# Refining a nanobody against cytidine deaminase

Target, a cytidine deaminase from the Terrabacteria group: MTNLEHALLARKRAYAPYSKFLVGASIELKDGTHIYGANIENGSYGLSNCAERSALFSLLSQGYNKEDIISITIVGDTKNPISPCGACRQVMYELVPKNAKIYLSNLNGETKELTTSELLPYGFDLDEDSL

Starting nanobody: QVQLVETGGGLVQPGGSLRLSCAASGFFFEYTYMGWARQVPGKGLEWVSYISDDDTTKYQSSVKGRFTISRDNAKSTVYLQMNSLKPEDTAVYYCARIRLTDGGSPDDLEFVYWGQGTQVTVSS

Folding the sequences together gives this model.
């Protein structure tokens, strides 16, 4: 299965009763494992969680190593390749390795390939030992 | 390129049957909601039926029991079987890729893409 096919399967797991906007994410690891996430909405909208955060949080909570991430693919039903919100860009900036690929796709198969630095230029980095 | 191509329209007597087909391409068909709408002469566009990506179906009350929507994901095709046709079913029928907007109500449909339409005429 392709990375996009994995993300499309993950998208089926979305809980989006309010917006009906379904997003899927799949994280590819070095060993060929894929970790799925989907967006999870809440009636208190500030508590909603995006697909990419769901996947990344699950990856770490299941004990996988973030340094093993090769890529993350994100798909939604959008005119252009899906665009992550600012909060999700910051989460990916911290957790996705700088050399890993971010694939942003839509249901038409249009895809953008980016790195974390391209997705969030001059991102926040709380590393006091590096200052 | 998203394309939706309807076929199967024509002239039929009252009480007759027709089967419409819609060949889809340019998108991941199996992950989308598909549906049919119609343009009745002198009236606006109205939805007829839709089918979800897991084959859940919904019908407008005027066609329920007479029309059956189905899909074949291997062929990227959606169908509308129309039985017990009446003169009021005369319309241009459009295949559509659709999206629900407010909690799954049939009245809250967004037509994301649609085809050129096929004419159905029910008359003696």
């Amino acid at each position: 299965m392709t990375n996009l096919e994995h993300a499309l399967l993950a998208r089926k797991r979305a809980y989006a009763p309010y917006s009906k906007f379904l997003v899927g994410a799949s994280i590819e690891l070095k060993d060929g494992t894929h970790i799925y996430g989907a967006n999870i909405e809440n009636g208190s909208y500030g508590l909603s969680n995006c697909a990419e955060r769901s996947a990344l949080f699950s990856l770490l909570s299941q004990g996988y190593n973030k340094e093993d991430i090769i890529s993350i693919t994100i798909v939604g039903d959008t005119k252009n390749p899906i665009s992550p919100c600012g909060a999700c860009r910051q989460v990916m900036y911290e957790l996705v390795p700088k050399n890993a690929k971010i694939y942003l796709s839509n249901l038409n198969g249009e895809t953008k390939e980016l790195t974390t630095s391209e997705l969030l230029p001059y991102g926040f980095d709380l590393d006091e030992d590096s200052l | 390129q998203v394309q939706l191509v309807e076929t199967g329209g024509g002239l039929v007597q009252p009480g007759g049957s027709l089967r419409l087909s819609c060949a889809a391409s340019g998108f991941f068909f199996e992950y989308t909601y598909m549906g049919w709408a119609r343009q009745v002469p002198g009236k606006g566009l109205e939805w007829v039926s839709y089918i979800s990506d897991d084959d859940t179906t919904k019908y407008q009350s005027s066609v329920k029991g007479r029309f059956t929507i189905s899909r074949d994901n291997a062929k990227s095709t959606v169908y509308l079987q129309m039985n017990s046709l009446k003169p009021e079913d005369t319309a241009v029928y459009y295949c559509a890729r659709i999206r629900l907007t407010d909690g799954g109500s049939p009245d809250d449909l967004e037509f994301v893409y649609w085809g050129q339409g096929t004419q159905v005429t029910v008359s003696s």

The site on the target comprised a helix bearing Leu4, Leu8, Arg11 and Lys12, loops at Pro17–Phe21 and Asp77–Lys79, and the segment Asn106–Gly109. Numbering is sequential along each chain and follows no antibody scheme.

In the starting binder's CDR1 loop, Phe28 lay against target Leu4, Leu8, Leu107 and Gly109, with a backbone hydrogen bond to Leu107, while Tyr31 rested on target Leu8 and Lys12. In CDR3, Arg97 and Arg99 formed salt bridges with target Asp77. Arg97 also hydrogen-bonded to target Asn108, and Arg99 to the Asp77 backbone.

All structures and binding effects here were computed and would need testing by experiment.

## 1. Tyr31→Trp/Arg97→His

Tyr31→Trp/Arg97→His was predicted to weaken binding greatly and was discarded. The variant could not be placed reliably on the target. Histidine, short and mostly neutral, probably could not replace arginine opposite target Asp77, and tryptophan may have crowded the helix, but the effects were not separated.

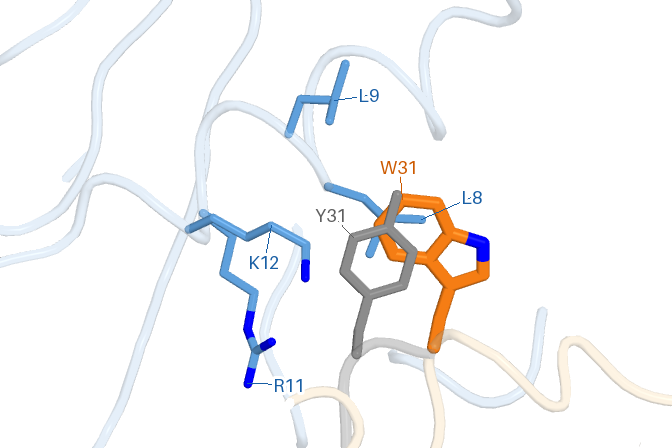
Tyr31→Trp beside target Leu8, Arg11 and Lys12, with the old side chain gray, the new one orange and target residues blue. These views use one predicted model apiece and draw its polar contacts as dashes; some don't hold up in repeat predictions, and the text doesn't count them.

## 2. Leu100→Tyr/Ser105→Gly

With Leu100→Tyr/Ser105→Gly, predicted affinity increased, and the variant became the baseline for further substitutions. Leu100 had only grazed target Lys20, whereas tyrosine settled against it, plausibly because a flat ring suits lysine's hydrocarbon stem. Gly105 brushed target Tyr18 and Ser19, where serine had made no lasting contact. Elsewhere, binder Tyr31 gained a backbone hydrogen bond to target Arg11, and binder Arg99 gained packing against Thr78 and Lys79. Neither substitution could be credited alone.

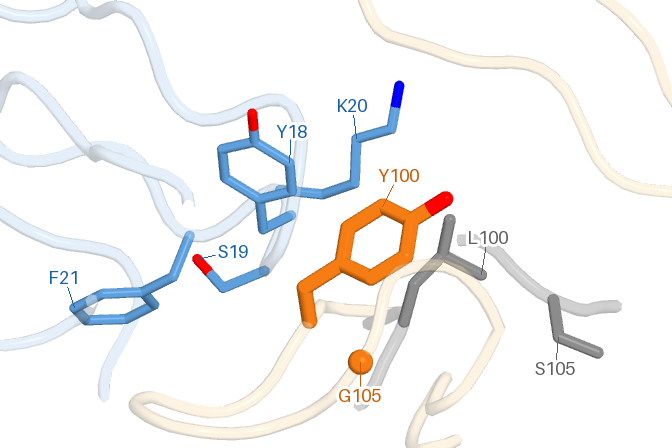
Leu100→Tyr/Ser105→Gly near target Tyr18, Ser19, Lys20 and Phe21, with the old binder overlaid on the new pose.

## 3. Phe28→Leu/Arg99→Lys

Phe28→Leu/Arg99→Lys gave a far poorer predicted binder, and the baseline stood. No dependable arrangement of the complex emerged. Leucine may have covered the target's leucine patch less fully than phenylalanine, while lysine lacked the broad guanidinium group that arginine offered the Asp77–Lys79 loop.

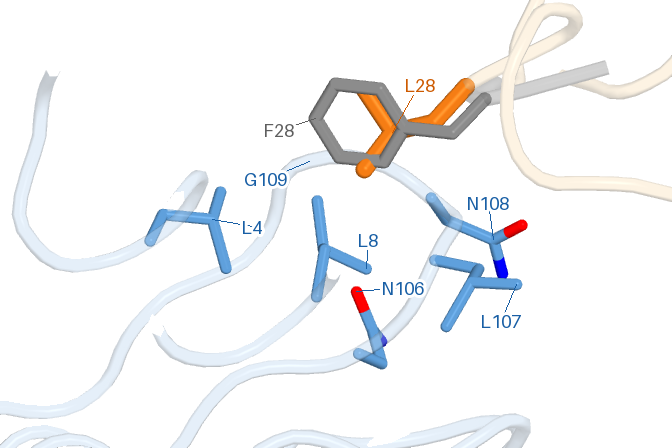
Phe28→Leu among target Leu4, Leu8, Leu107 and Gly109.

## 4. Tyr31→Phe

Tyr31→Phe left predicted affinity essentially unchanged and was not adopted at this step. Phenylalanine preserved the packing against target Leu8 and Lys12 and the backbone hydrogen bond to Arg11, suggesting that tyrosine's hydroxyl contributed little.

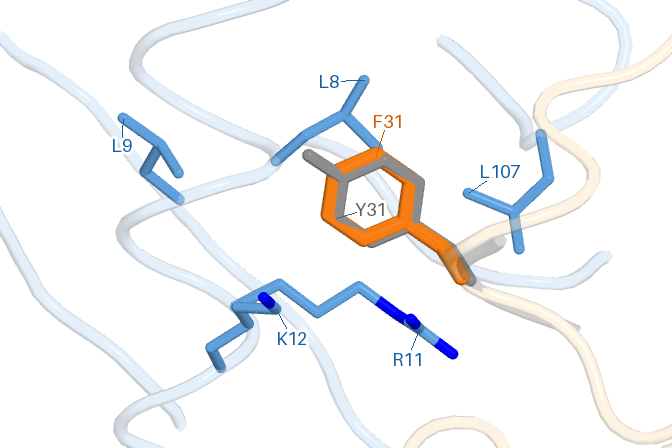
Tyr31→Phe beside target Leu8, Arg11 and Lys12.

## 5. Ile98→Glu

Ile98→Glu caused a large predicted loss and was rejected. Isoleucine had made only glancing contact with target Asp77, and the variant had no trustworthy bound structure. A carboxylate here may have repelled Asp77 or unsettled CDR3 between its two arginines.

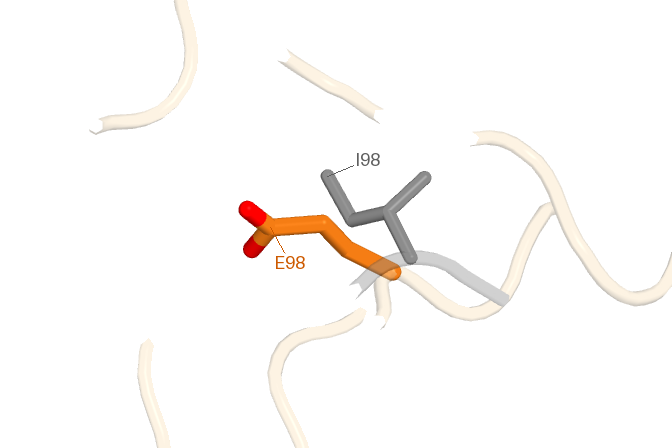
Ile98→Glu, with no target residue near enough to be drawn.

## 6. Tyr31→Phe/Thr101→Ile/Phe111→Trp

Tyr31→Phe/Thr101→Ile/Phe111→Trp ranked better, and all three substitutions entered the baseline. Phe31 kept tyrosine's contacts. Ile101 skimmed target Phe21, as threonine had skimmed Ser19 and Phe21, and neither residue at binder position 111 engaged the target steadily. The contacts did not explain the gain, although the neutral result of step 4 pointed toward the CDR3 changes or a combined effect.

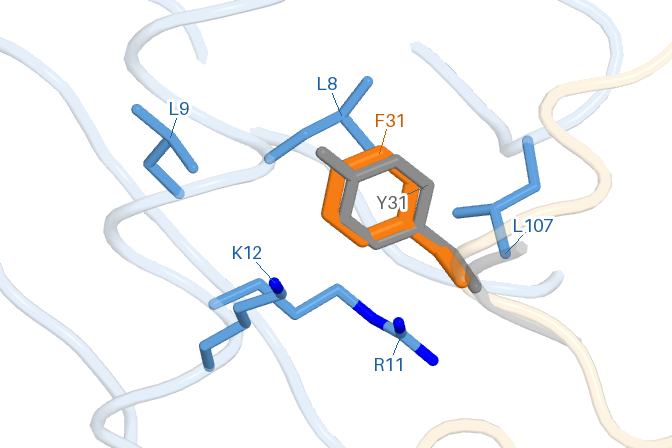
Tyr31→Phe with target Leu8, Arg11, Lys12 and Leu107.

## 7. Phe31→Leu/Arg99→Tyr/Asp102→Arg

Predicted affinity decreased sharply with Phe31→Leu/Arg99→Tyr/Asp102→Arg, which was set aside. The complex could not be modelled with confidence. The substitutions removed a ring from the target helix, took away the positive charge that position 99 offered target Asp77, and reversed the charge of a residue resting on target Phe21. Any of these could have mattered.

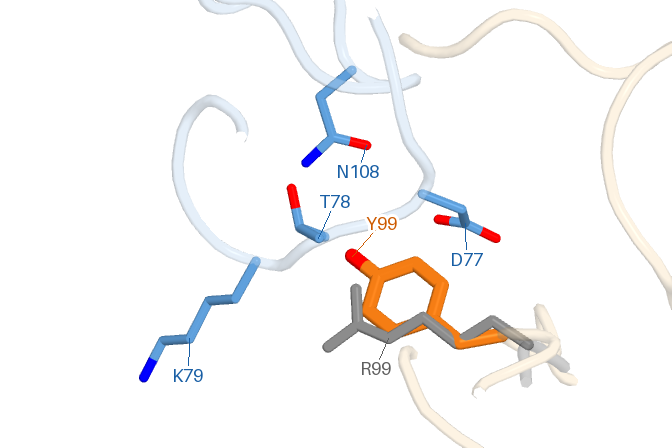
Arg99→Tyr near target Asp77, Thr78 and Lys79, with the variant overlaid on the earlier design's pose.

## 8. Ile98→Leu

Ile98→Leu was predicted to strengthen binding and was carried forward. Both isomers made only marginal contact with target Asp77, so the interface offered no explanation. Moving the side-chain branch farther from the backbone may have let CDR3 adopt its bound shape more easily.

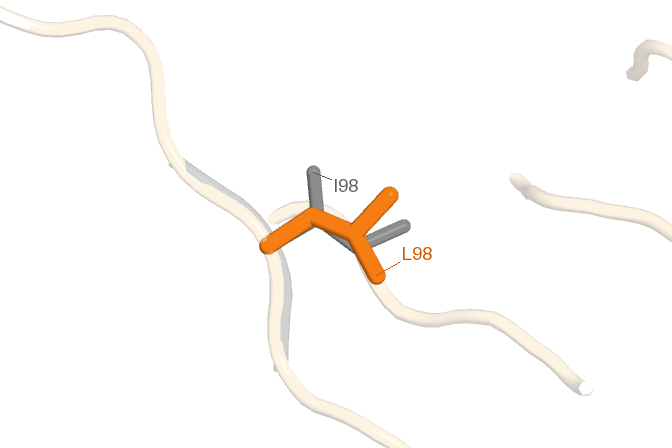
Ile98→Leu, with no target residue within drawing range.

## 9. Thr32→Val

Thr32→Val ranked about level with the baseline and was not kept. Valine retained a faint contact with target Leu107 and added one with Asp77, while binder Arg99 lost its salt bridge to Asp77. These changes may have offset each other, or each may have been minor.

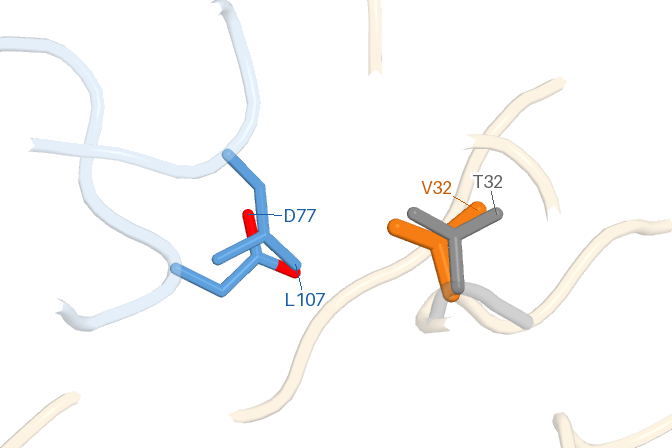
Thr32→Val near target Asp77 and Leu107.

## 10. Arg99→Lys

Arg99→Lys alone produced a poorer predicted binder, so arginine stayed. Arginine had lain along target Asp77, Thr78 and Lys79 and formed a salt bridge with Asp77. Lysine still met Asp77 and hydrogen-bonded to its backbone, but lost the other interactions. Positive charge was apparently insufficient without arginine's reach and flat end group.

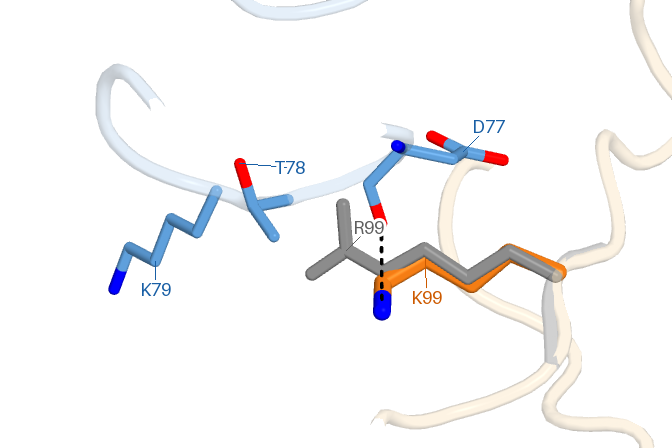
Arg99→Lys beside target Asp77, Thr78 and Lys79.

## 11. Leu98→Ile/Tyr100→Leu/Ile101→Thr

Leu98→Ile/Tyr100→Leu/Ile101→Thr, which restored three starting residues, ranked far worse and was dropped. Ile98 still grazed target Asp77 and Leu100 still lay against Lys20, while position 101 lost its light contact with target Ser19 and Phe21. Such small differences did not account for so large a decline, though step 8 suggested that giving up Leu98 contributed.

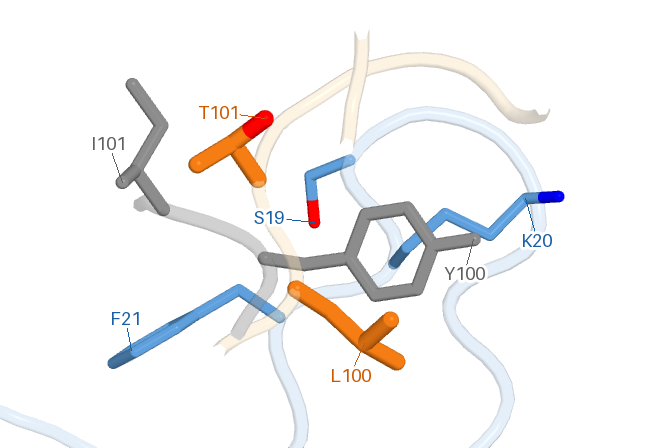
Tyr100→Leu/Ile101→Thr beside target Ser19, Lys20 and Phe21.

## 12. Gly26→Gln/Phe28→Met/Gly104→Ala

Gly26→Gln/Phe28→Met/Gly104→Ala brought a large predicted loss, leaving the baseline in place. Met28 kept the backbone hydrogen bond and the contacts with the target leucines but no longer reached Gly109. Binder positions 26 and 104 retained their slight contacts. Methionine may have fitted less snugly than a rigid ring, or replacing the glycines may have strained the loops.

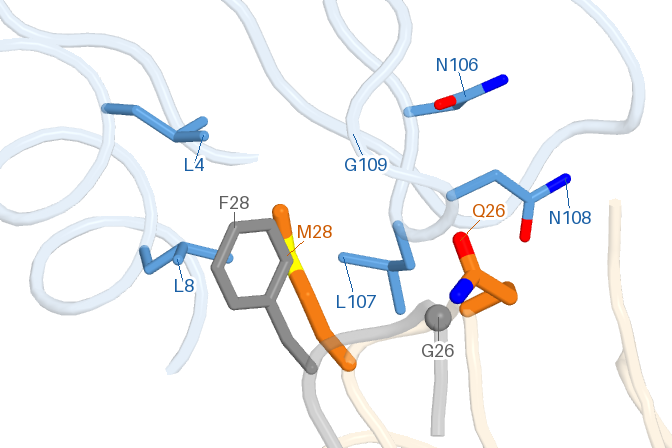
Gly26→Gln/Phe28→Met near target Leu4, Leu8 and Asn106–Gly109.

## 13. Leu98→His/Tyr113→Asn

Leu98→His/Tyr113→Asn was predicted to weaken binding severely and was not retained. Binder Tyr113 had hydrogen-bonded to target Asn108, whereas the shorter asparagine made no stable contact. His98 stayed at the fringe of target Asp77, but neighbouring Arg99 lost its salt bridge. Because that bridge had vanished without a net penalty in step 9, its loss was probably not the whole cause.

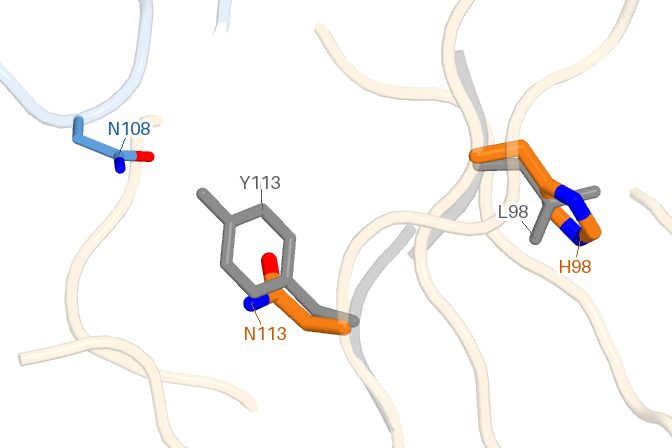
Leu98→His/Tyr113→Asn with target Asn108.

## 14. Tyr100→Pro/Asp102→Pro/Gly105→Asp

With Tyr100→Pro/Asp102→Pro/Gly105→Asp, predicted affinity decreased steeply, and the baseline was kept. Pro100 still met target Lys20, but Pro102 left Phe21 for a slight touch on Ser19, and Asp105 had no persistent contact. Binder Arg99 also lost its packing against target Thr78 and Lys79, suggesting a reshaped CDR3, perhaps because proline restricts the backbone.

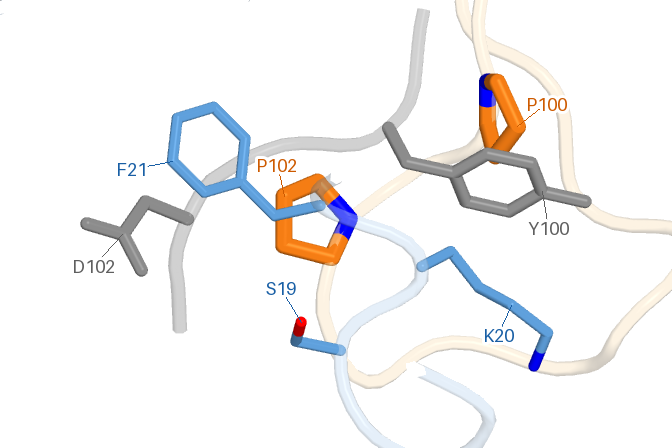
Tyr100→Pro/Asp102→Pro beside target Ser19, Lys20 and Phe21.

## 15. Phe28→Trp/Arg97→Phe/Asp102→Arg

Phe28→Trp/Arg97→Phe/Asp102→Arg ranked far worse and was discarded. No reliable binding geometry was found. Tryptophan may have been too bulky for the target's leucine patch, and phenylalanine could not supply arginine's polar bonds to target Asp77 and Asn108. As in step 7, the effect of Asp102→Arg was not isolated.

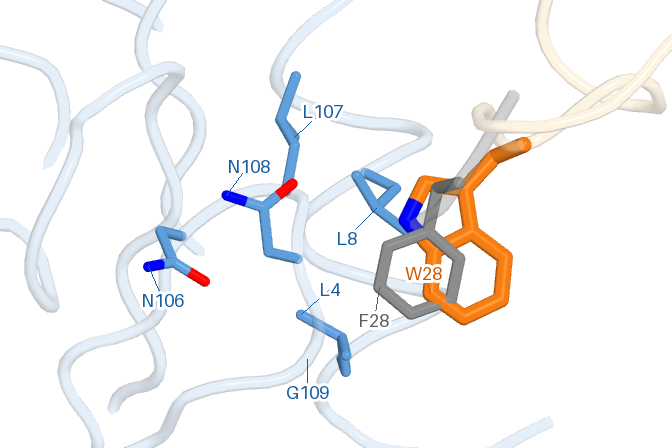
Phe28→Trp among target Leu4, Leu8, Leu107 and Gly109.

## The final design and the target's preferences

The best design came from step 8. It carried Tyr31→Phe/Ile98→Leu/Leu100→Tyr/Thr101→Ile/Ser105→Gly/Phe111→Trp, ranked far better than the start and had a confidently predicted interface.

Final nanobody: QVQLVETGGGLVQPGGSLRLSCAASGFFFEFTYMGWARQVPGKGLEWVSYISDDDTTKYQSSVKGRFTISRDNAKSTVYLQMNSLKPEDTAVYYCARLRYIDGGGPDDLEWVYWGQGTQVTVSS

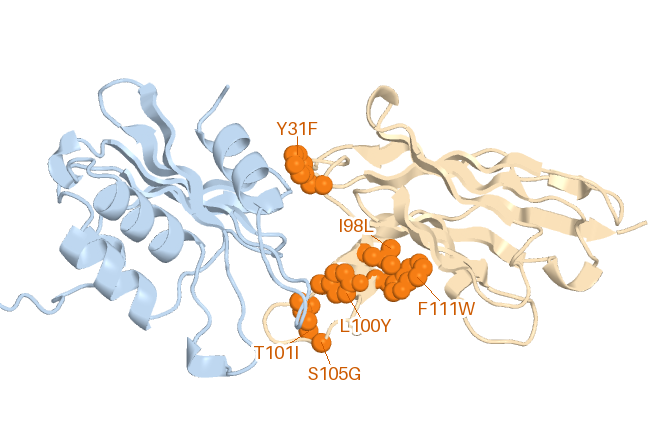
The final complex, with the target pale blue, the binder pale orange and side chains that differ from the start as orange spheres.

In CDR1, the predictions favored aromatic rings against the target's hydrocarbon surfaces: Phe28 on the leucine patch, and phenylalanine or tyrosine at position 31 against Leu8 and Lys12. Opposite acidic target Asp77, they favored binder Arg97 and Arg99, with leucine between them. Binder Tyr100, Asp102 and Pro106 covered the target loop bearing Tyr18, Lys20 and Phe21, while binder Arg97 and Tyr113 supplied hydrogen bonds to target Asn108.

Single substitutions argued against glutamate at binder position 98 and lysine at 99. The predictions also disfavored variants that replaced Phe28, Arg97, Asp102 or Tyr113, or added prolines to CDR3, although those changes were tested only in combinations and their individual costs remained unknown.